# Reviewing a nanobody against an NTF2-like protein: substitutions in the recognition loops

The surface the nanobody covers is part helix, part sheet. The helical side mixes charged residues with greasy ones; the strands beside it offer mostly hydrophobic and aromatic side chains, with a few polar groups among them. The target is a nuclear transport factor 2 family protein from an unclassified Pelagibacterium. Everything here, structures and binding effects alike, is computed rather than measured, and may be mistaken.

Target sequence: MKRAKSDFDAFFQSYVRAYNRSLGESVDVHGIRSHFSESFIAAGPGTVMTGDNDETFTETLQKGYAFYKSIGTRRMEVTSVEVTDIDEEHYLAKVGYQAQYEKDGEAIAIPFCVSYLLEERDGRLKVFGFVAGDEMELYRQHGLIER

Starting nanobody: QVQLVESGGGLVQAGGSLRLSCAVSGRTISDYDTGWFRQAPGKEREFVATILSDINIPLYADSVKGRFTISRDTAKNMVFLQMNSLKIEDTALYYCAVDRFHYLGGRPFLHEDTYWGQGTQVTVSS

Folding the sequences together gives this model.
Amino acid sequence: MKRAKSDFDAFFQSYVRAYNRSLGESVDVHGIRSHFSESFIAAGPGTVMTGDNDETFTETLQKGYAFYKSIGTRRMEVTSVEVTDIDEEHYLAKVGYQAQYEKDGEAIAIPFCVSYLLEERDGRLKVFGFVAGDEMELYRQHGLIER
Amino acid sequence: QVQLVESGGGLVQAGGSLRLSCAVSGRTISDYDTGWFRQAPGKEREFVATILSDINIPLYADSVKGRFTISRDTAKNMVFLQMNSLKIEDTALYYCAVDRFHYLGGRPFLHEDTYWGQGTQVTVSS
């Protein structure tokens, strides 16, 4: 591994801190966007899309955090980071998370994973792609949204 | 080909109400996220409210929650924003927007184009 494992741990802890700040009064747009390349690929069940790290992404983030708050999201934690080198400047990171929710006074915890493509850019790590599972189905299964 | 026409803006005193309308052509709104953004002078355009097509639920920015209500009439292909208890801070150009959000990893990332109207001015006076 060309980078120390602790660099990847710090990267995802930094991302999760920005995520958790964004559940507050305003979205930490700069904190979130600083983790992404200028362009990136986003994929999930039945879809592959491209995104640009621009003002459209900022508008998307505002809607996204409104959604997270609407389903009762309280915080997210990194539970694991598994890294595979692709080459000297590119990495695959499989990241485990656990998110905490509150619904009707009851605490709900949901584990999930996201796979990330990371690049070296000017001495920093940046996400240039990710693959996520069907989080909407997880929300339905746990009663956070209607079926 | 896609057109969004907003109406219902105007001048209103603080504490008053307005109802914005958006007539959409070229897209069937039941297939899309349809909602409202606003832009005050010297500020970035900000999210106000939307109806998520996948699950048919409304979302609101914290600043308008409890005061604004979004609704739609899918038969007429129209979207509405009922704005109550208006504050001076609500003064802005209000844009109707049509897009399709895909919720990947709990973060909506758009690939499809967002369609915008020309906007309707809302001015709240003391």
């Amino acid at each position: 591994m060309k980078r120390a494992k602790s660099d990847f741990d710090a990267f995802f802890q930094s991302y999760v801190r920005a995520y958790n700040r964004s559940l507050g009064e305003s979205v930490d747009v700069h904190g979130i966007r600083s983790h992404f390349s200028e362009s990136f690929i986003a994929a999930g069940p039945g879809t592959v899309m491209t995104g640009d790290n621009d003002e459209t992404f900022t508008e998307t983030l505002q809607k996204g955090y409104a959604f997270y708050k609407s389903i009762g999201t309280r915080r997210m934690e990194v539970t694991s980071v598994e890294v595979t080198d692709i080459d000297e400047e590119h990495y695959l990171a499989k990241v485990g998370y656990q998110a905490q929710y509150e619904k009707d006074g009851e605490a709900i915890a949901i584990p999930f994973c996201v796979s990330y493509l990371l690049e070296e850019r000017d001495g920093r790590l940046k996400v240039f792609g990710f693959v996520a599972g069907d989080e909407m189905e997880l929300y339905r299964q746990h009663g956070l949204i209607e079926r | 080909q896609v057109q969004l026409v907003e109406s219902g803006g105007g001048l209103v005193q603080a504490g008053g109400s307005l109802r914005l309308s958006c007539a959409v052509s070229g897209r069937t709104i039941s297939d899309y996220d349809t909602g409202w953004f606003r832009q005050a002078p010297g500020k970035e355009r900000e999210f106000v409210a939307t109806i998520l097509s996948d699950i048919n639920i409304p979302l609101y920015a914290d600043s308008v929650k409890g005061r604004f209500t979004i609704s739609r009439d899918t038969a007429k292909n129209m979207v509405f924003l009922q704005m109550n208890s208006l504050k001076i801070e609500d003064t802005a150009l209000y844009y109707c927007a049509v897009d399709r959000f895909h919720y990947l990893g709990g973060r909506p990332f758009l690939h499809e184009d967002t369609y915008w109207g020309q906007g309707t001015q809302v001015t709240v006076s003391s």

Residues are numbered sequentially along each chain shown. In the starting model, the binder's framework grips the target's helix: Arg45 forms a salt bridge with target Glu59, Asp62 pairs with Lys69, and Phe47 lies against Gln62, Lys63 and Ala66. CDR1 and CDR2 add to this, and the long CDR3 reaches over to the strands. Each round below is compared with the best design so far, which at first is this one.

## Asp33Asn, Thr50Arg and Gly105Thr

This round changes one residue in each CDR, and the trio is a far poorer predicted binder. The starting design stays the best so far. Before the change, Asp33 forms a salt bridge with target Lys63, Thr50 touches the same lysine, and Gly105 only grazes Tyr68, Ala132 and Glu135. The variant has no trustworthy modelled pose, so its new contacts are unknown. One plausible factor is charge: Asn33 is neutral and Arg50 would sit near a lysine.

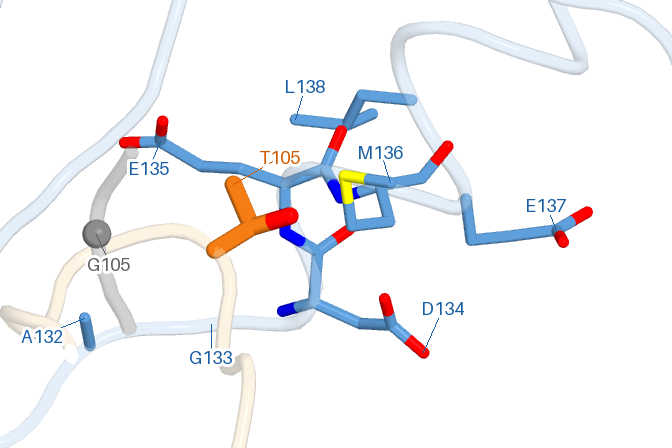
Gly105Thr laid onto the earlier design's pose, near target Ala132, Gly133 and Glu135; old side chain gray, new one orange, target residues blue. Here and below, any dashes link polar atoms that lie close in one sampled model; the text counts only contacts that most of the models share.

## Asp33Tyr, Tyr103Val and Phe109Trp

Computed binding goes down sharply with these three substitutions, and the best design so far is unchanged. Asp33 gives up its charge again. In CDR3, Tyr103 had rested on target Met136, and Phe109 had filled in against Phe40, Ala42 and Phe130. The model cannot place the variant reliably, so none of the three can be singled out. Bulk may matter, since tryptophan is larger than the phenylalanine it replaces.

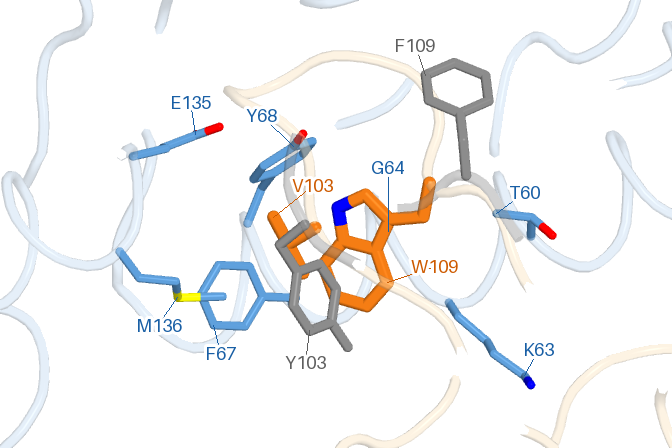
Phe109Trp and Tyr103Val, with target Thr60, Lys63, Phe67, Tyr68 and Met136.

## His102Gly, Tyr103Trp, Leu104Trp and Leu110Asp

All four substitutions fall in CDR3, and together they rank far lower; nothing is carried forward. The original His102 packs against target Met49, Tyr103 against Met136, and Leu104 against Ala42, Ala43 and Thr47, while Leu110 makes only light contact around Met49 and Thr60. No dependable pose replaces these. The set removes one side chain, enlarges two and adds a charge near nonpolar surface, any of which could hurt.

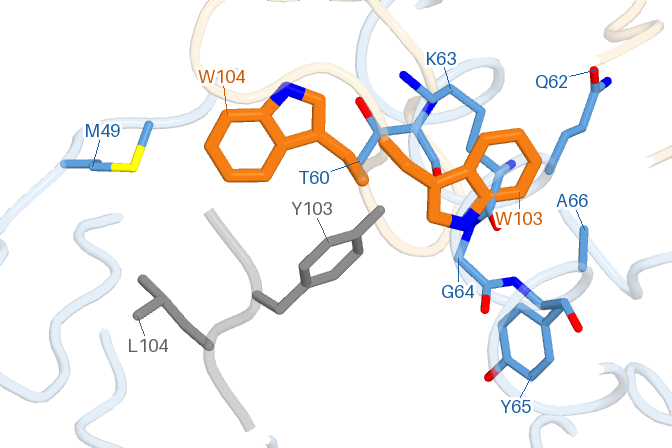
Leu104Trp and Tyr103Trp laid onto the earlier design's pose, near target Met49, Thr60, Lys63 and Ala66.

## His102Phe, Tyr103Phe, Leu110Thr and His111Leu

This milder CDR3 set is predicted to be harmless: it ranks about level, and the best design so far is kept. Phe102 holds Met49 and adds Thr47. Phe103 spreads from Met136 to Gly64, Phe67 and Tyr68, Thr110 hydrogen-bonds to Thr60, and Leu111 stays on Met49. Against that, Asp33 loses its salt bridge with Lys63 and Phe101 lets go of Thr60. Gains and losses probably offset one another.

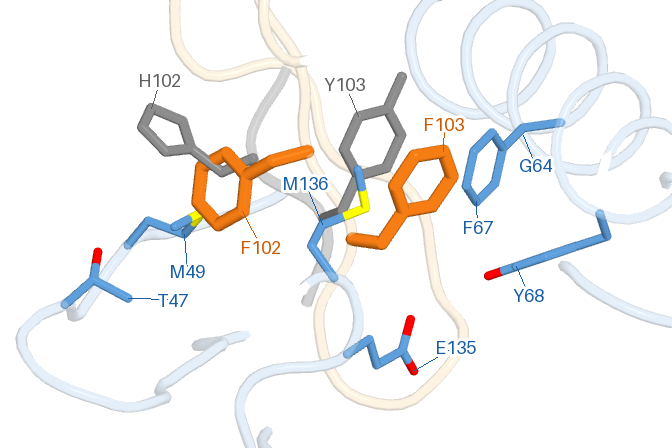
Tyr103Phe and His102Phe, with target Thr47, Met49, Phe67, Tyr68 and Met136.

## Asp99Trp, His102Tyr, Pro108Leu and Glu112Trp

The combination is expected to hurt badly, and the best design so far stands. Asp99 had made a salt bridge with target Lys63, His102 had covered Met49, and Pro108 had packed on Thr60 and Gly64; Glu112 had little contact with Met49. The variant's pose is too uncertain to read. Replacing the acid at 99 with tryptophan removes a charge that suits the lysine, which may be part of the cost.

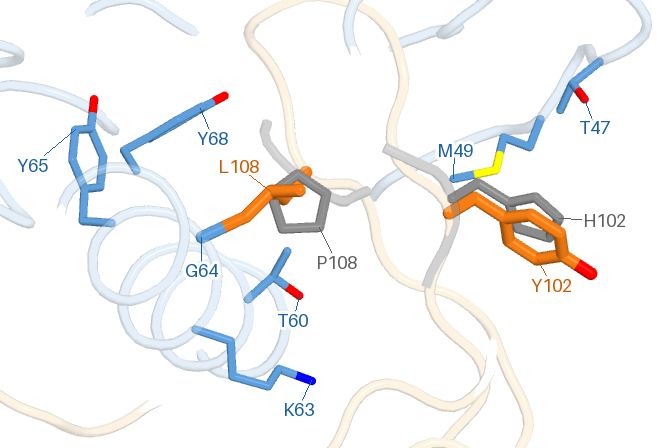
Pro108Leu and His102Tyr, with target Met49, Thr60, Lys63, Gly64 and Tyr68.

## Phe101Ile, Leu104Phe, Gly106Lys and Phe109Leu

With these four CDR3 substitutions the design ranks lower, so none is kept. Ile101 still covers target Thr60 and Lys63, and Phe104 shifts to Gly44, Thr47 and Phe130. Lys106 gains a salt bridge with Glu135, hydrogen bonds to Tyr19 and Tyr101, and packing on Met76 and Phe112. Leu109, however, leaves Phe40, Ala42 and Phe130 for Gly64. That lost aromatic packing may outweigh the gains, though the contacts don't settle it.

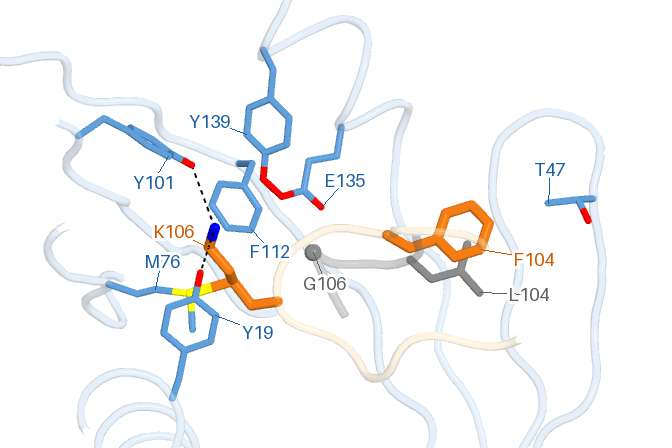
Gly106Lys and Leu104Phe, the old binder laid onto the new pose, near target Tyr19, Met76, Tyr101, Phe112 and Glu135.

## Phe101Trp, Arg107Asp, Leu110Gly and His111Asn

Here the prediction barely moves: the variant is about as good as the best design so far, which remains in place. Trp101 keeps Phe101's contacts with target Thr60 and Lys63, and Asn111 keeps Met49. Arg107 had hydrogen-bonded to Tyr15 and, through its backbone, to Tyr68; Asp107 bonds to Tyr15 and Tyr116 instead. Gly110 touches as lightly as Leu110 did. The polar tyrosines here can apparently pair with either charge.

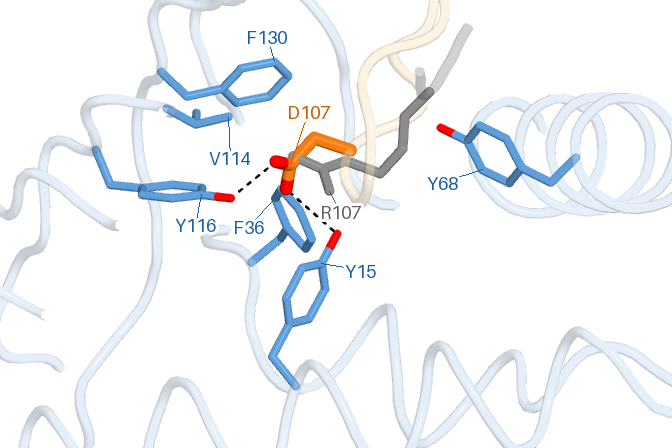
Arg107Asp, with target Tyr15, Tyr68, Tyr116 and Phe130.

## Leu59Arg, Gly105Tyr and Leu110Lys

This set is a far poorer predicted binder, and the best design so far does not change. Leu59, in CDR2, packs on target Phe67, while Gly105 and Leu110 make only slight contacts. The modelled pose of the variant is unreliable. A likely contributor is Arg59, which puts a charge where a greasy side chain had met an aromatic ring, but the other two changes are just as untested.

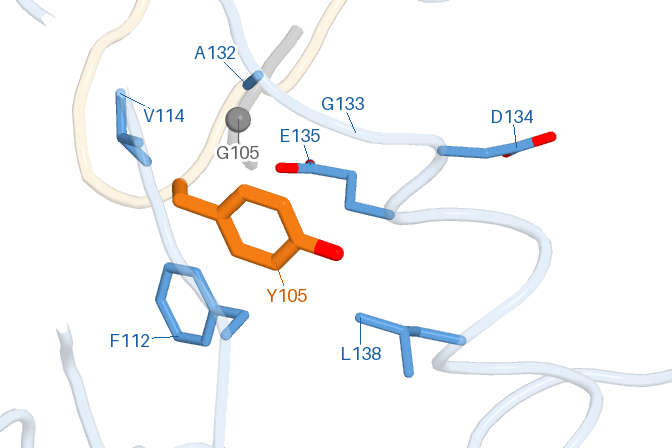
Gly105Tyr, with target Phe112, Ala132, Gly133 and Glu135.

## Ile55Thr, Asp99Asn and Leu110Gln

Computed binding goes down, and all three substitutions are dropped. In CDR2, Ile55 had packed on target Met136; the smaller, more polar Thr55 only brushes Met136 and Ile145. Asn99 still hydrogen-bonds to Lys63 but cannot form the salt bridge Asp99 made. Gln110 stays peripheral, near Met49, Thr56 and Thr60. Weaker packing and a lost charge pair together offer a reasonable explanation.

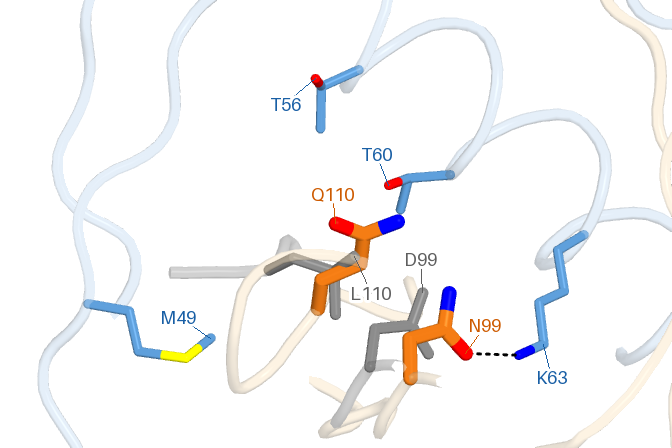
Leu110Gln and Asp99Asn, with target Met49, Thr56, Thr60 and Lys63.

## Asp33Gly, Phe101Ile and Phe109Tyr

The trio is predicted to be very harmful, leaving the best design so far as it was. Asp33 loses its acid, and with it any chance of a side-chain bridge to target Lys63. Phe101 had packed on Thr60 and Lys63, and Phe109 on Phe40, Ala42 and Phe130. Since no pose can be trusted, the contacts don't say which change matters. Tyr109 does bring a hydroxyl toward a mainly nonpolar patch.

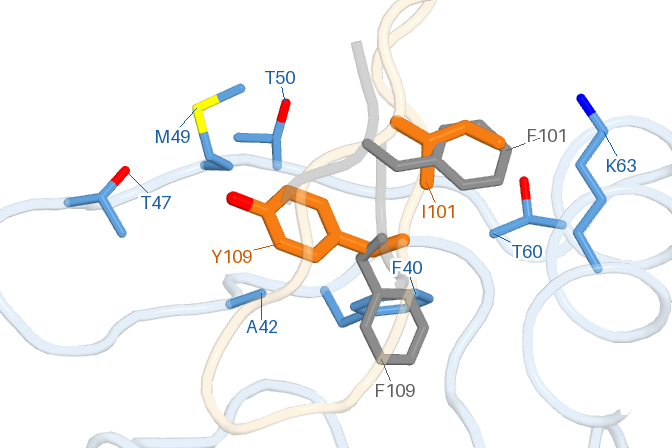
Phe109Tyr and Phe101Ile, with target Phe40, Ala42, Met49, Thr60 and Lys63.

## Asp33Glu, Ile55Pro, Leu59Phe and Leu104Asp

This variant ranks lower, and the best design so far holds. Glu33 preserves the salt bridge with target Lys63, and Phe59 broadens Leu59's contact with Phe67 to include Lys63, Ala66 and Ser70. Pro55 trades Met136 for Ile145. Asp104 gives up packing on Ala42, Ala43 and Thr47, touching only Tyr68, Phe130 and Glu135 lightly. An acid among hydrophobic residues, and near another acid, is the likeliest liability.

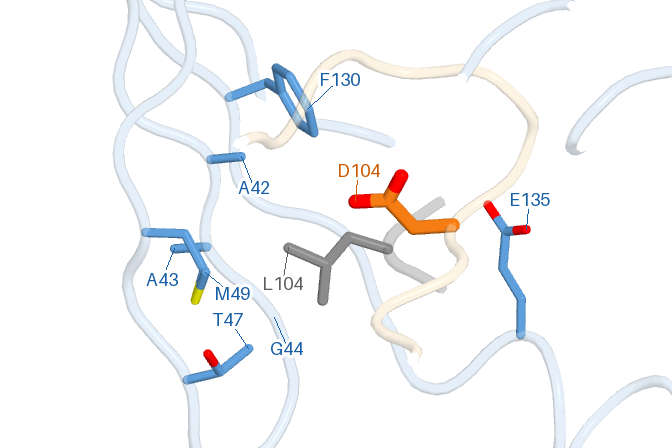
Leu104Asp, with target Ala42, Ala43, Thr47, Phe130 and Glu135.

## Asp54Glu, Arg107Lys, Pro108Val and Phe109Pro

Together these four are a better predicted binder, and all are carried forward. Asp54 had no steady contact; Glu54 forms a salt bridge with target Arg140 and packs on Met136. Lys107 hydrogen-bonds to Tyr101 and Tyr139 and packs on Tyr19, Met76, Phe112 and Glu135. Val108 moves from Thr60 and Gly64 to Phe36, Phe57 and Phe130, while Pro109 takes up Thr60 and Gly64. New charge and polar pairing probably helps, but the credit is shared.

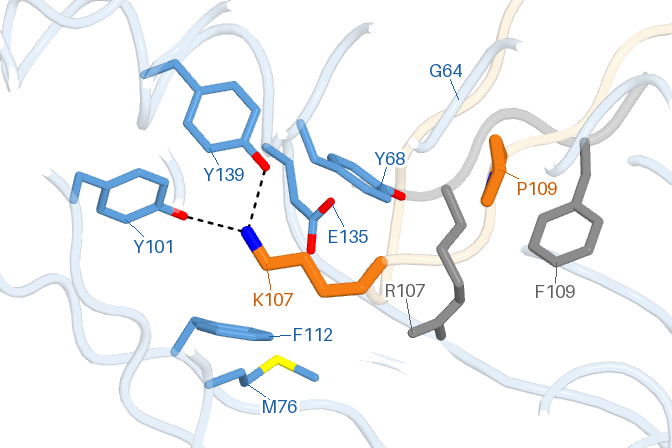
Arg107Lys and Phe109Pro, with target Gly64, Met76, Tyr101, Glu135 and Tyr139.

## Leu52Asn, Tyr103Ala and Leu104Val

Tested on the updated design, these three are expected to hurt, and none is kept. Asn52 loses Leu52's packing on target Phe67. Tyr103 had packed on Ala42, Met49 and Phe130, with a side-chain hydrogen bond to Ala43's backbone; Ala103 reaches only Met136. Val104 keeps Phe130 alone, where Leu104 had covered Phe67, Tyr68 and Met136. Smaller or more polar side chains plausibly leave this greasy surface undercovered.

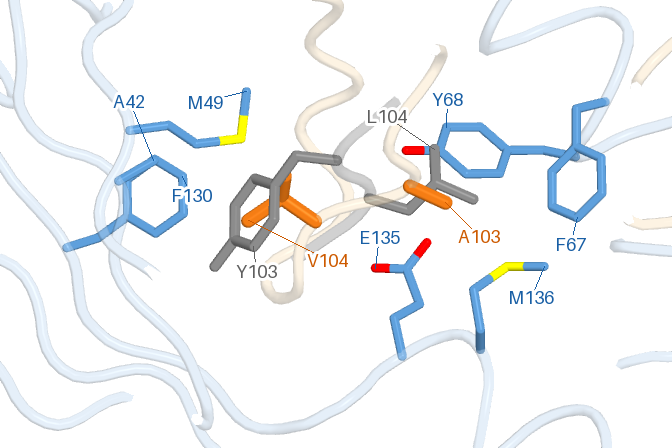
Tyr103Ala and Leu104Val, with target Ala42, Met49, Phe67, Phe130 and Met136.

## Asp33Glu, Glu54Gln and Lys107Pro

The set ranks far lower, and the best design so far is untouched. Glu33 again keeps the salt bridge with target Lys63. Gln54, being neutral, loses the one with Arg140 and barely reaches it. Pro107 retains contact with Tyr15 but forfeits Lys107's hydrogen bonds to Tyr101 and Tyr139 and its packing on Met76 and Phe112. The missing charges are the probable reason, with the two losses not separated.

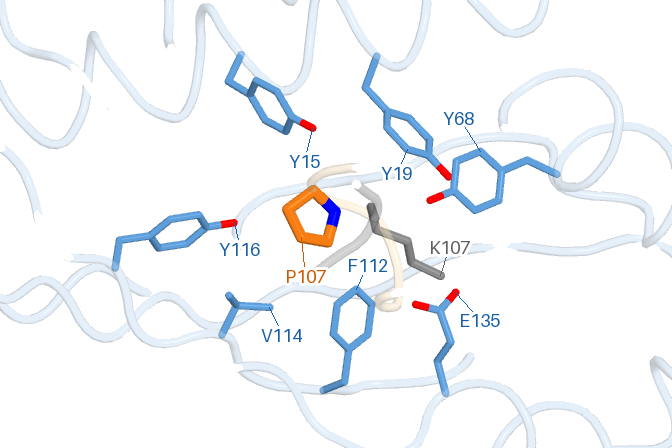
Lys107Pro, with target Tyr15, Tyr19, Tyr68, Phe112 and Glu135.

## Tyr103Phe, His111Ser and Glu112Ser

Computed binding goes up, and all three CDR3 substitutions join the best design so far. Phe103 exchanges Tyr103's contacts with target Ala42, Met49 and Phe130 for Phe67, Tyr68, Glu135 and Met136. Ser111 keeps a hydrogen bond to Thr60 but drops Lys63, and Ser112 still only skims Met49. Asp33 also loses its salt bridge with Lys63. The contacts don't readily explain the gain.

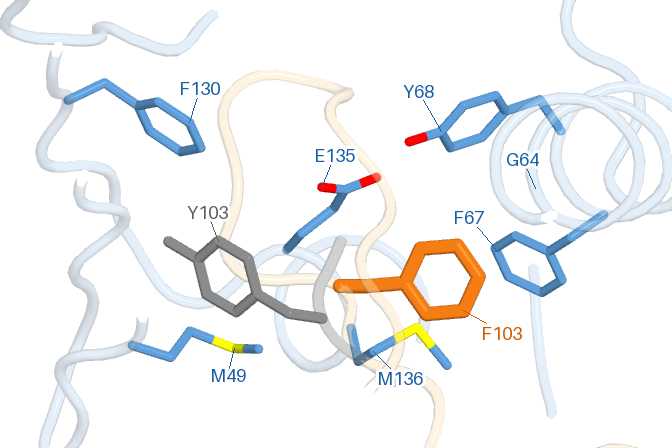
Tyr103Phe, with target Met49, Phe67, Tyr68, Phe130 and Met136.

## Ile55Met, Phe103Leu and Leu104Phe

This round is predicted to be helpful, and its three substitutions are kept. Met55 holds target Phe67 and Ile145 and adds Met136. Leu103 stays on Phe67 and Tyr68 but leaves Glu135 and Met136. Phe104 covers Ala42, Ala43, Thr47, Met49 and Phe130, more than Leu104 did. Broader hydrophobic cover at 55 and 104 may be what helps, though neither is tested alone.

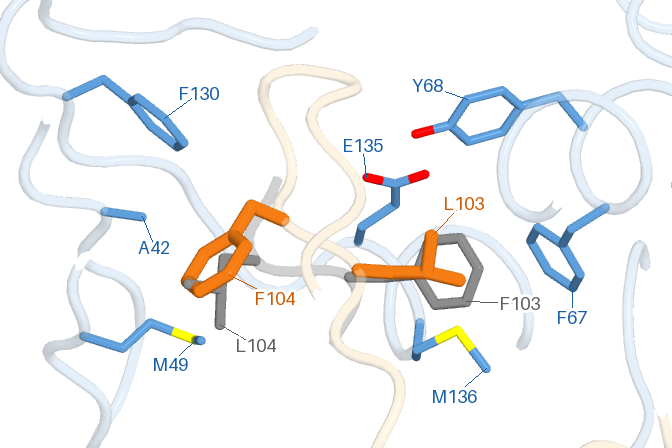
Leu104Phe and Phe103Leu, with target Ala42, Met49, Phe67, Tyr68 and Phe130.

## The best design overall

The last variant is the best overall and ranks far above the start in predicted binding. It combines the three sets carried forward.

Final nanobody: QVQLVESGGGLVQAGGSLRLSCAVSGRTISDYDTGWFRQAPGKEREFVATILSEMNIPLYADSVKGRFTISRDTAKNMVFLQMNSLKIEDTALYYCAVDRFHLFGGKVPLSSDTYWGQGTQVTVSS

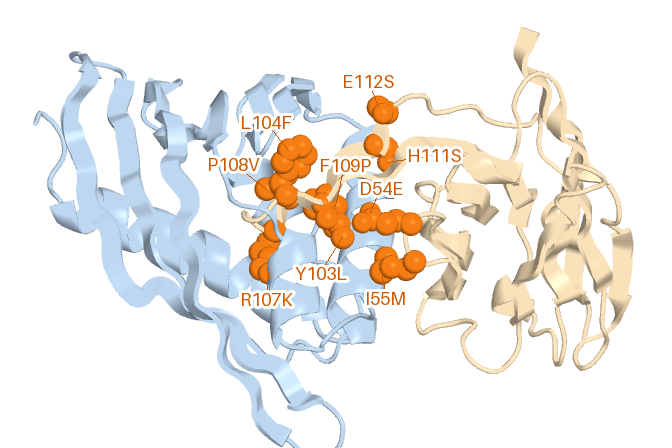
The whole final complex, target pale blue and binder pale orange, with side chains that differ from the start as orange spheres.

## What this target wants from a binder

The predictions favor a binder that joins charge pairs on the helices to hydrophobic cover on the strands. The framework contacts, Arg45 with target Glu59 and Asp62 with Lys69, persist from the start and were never varied. An acid at 99 suits Lys63, and one at 54 suits Arg140; the neutral replacements at both sites came in poorer designs, though always with other changes. Asp33 looks less essential, since the final design does without its salt bridge.

Positions 55, 59, 103 and 104 call for hydrophobic side chains. Methionine at 55, leucine at 103 and phenylalanine at 104 appear in the best design, while threonine at 55, arginine at 59, alanine at 103 and aspartate at 104 all sit in losing sets. Context counts: phenylalanine at 104 also appeared in a set that ranked lower. At 107, lysine fits the tyrosines and Glu135; aspartate was tolerated in the earlier design, and proline fared badly in company. Valine at 108 and proline at 109 arrived together, so their separate worth is open.

Glycine at 105 and 106 is the safer choice, as every set that replaced either one lost. Position 111 tolerates several side chains, and serine there can hydrogen-bond to Thr60. What the predictions advise against is charge facing the greasy strands, shrinking the side chains that cover them, and neutralizing the acids that meet Lys63 and Arg140.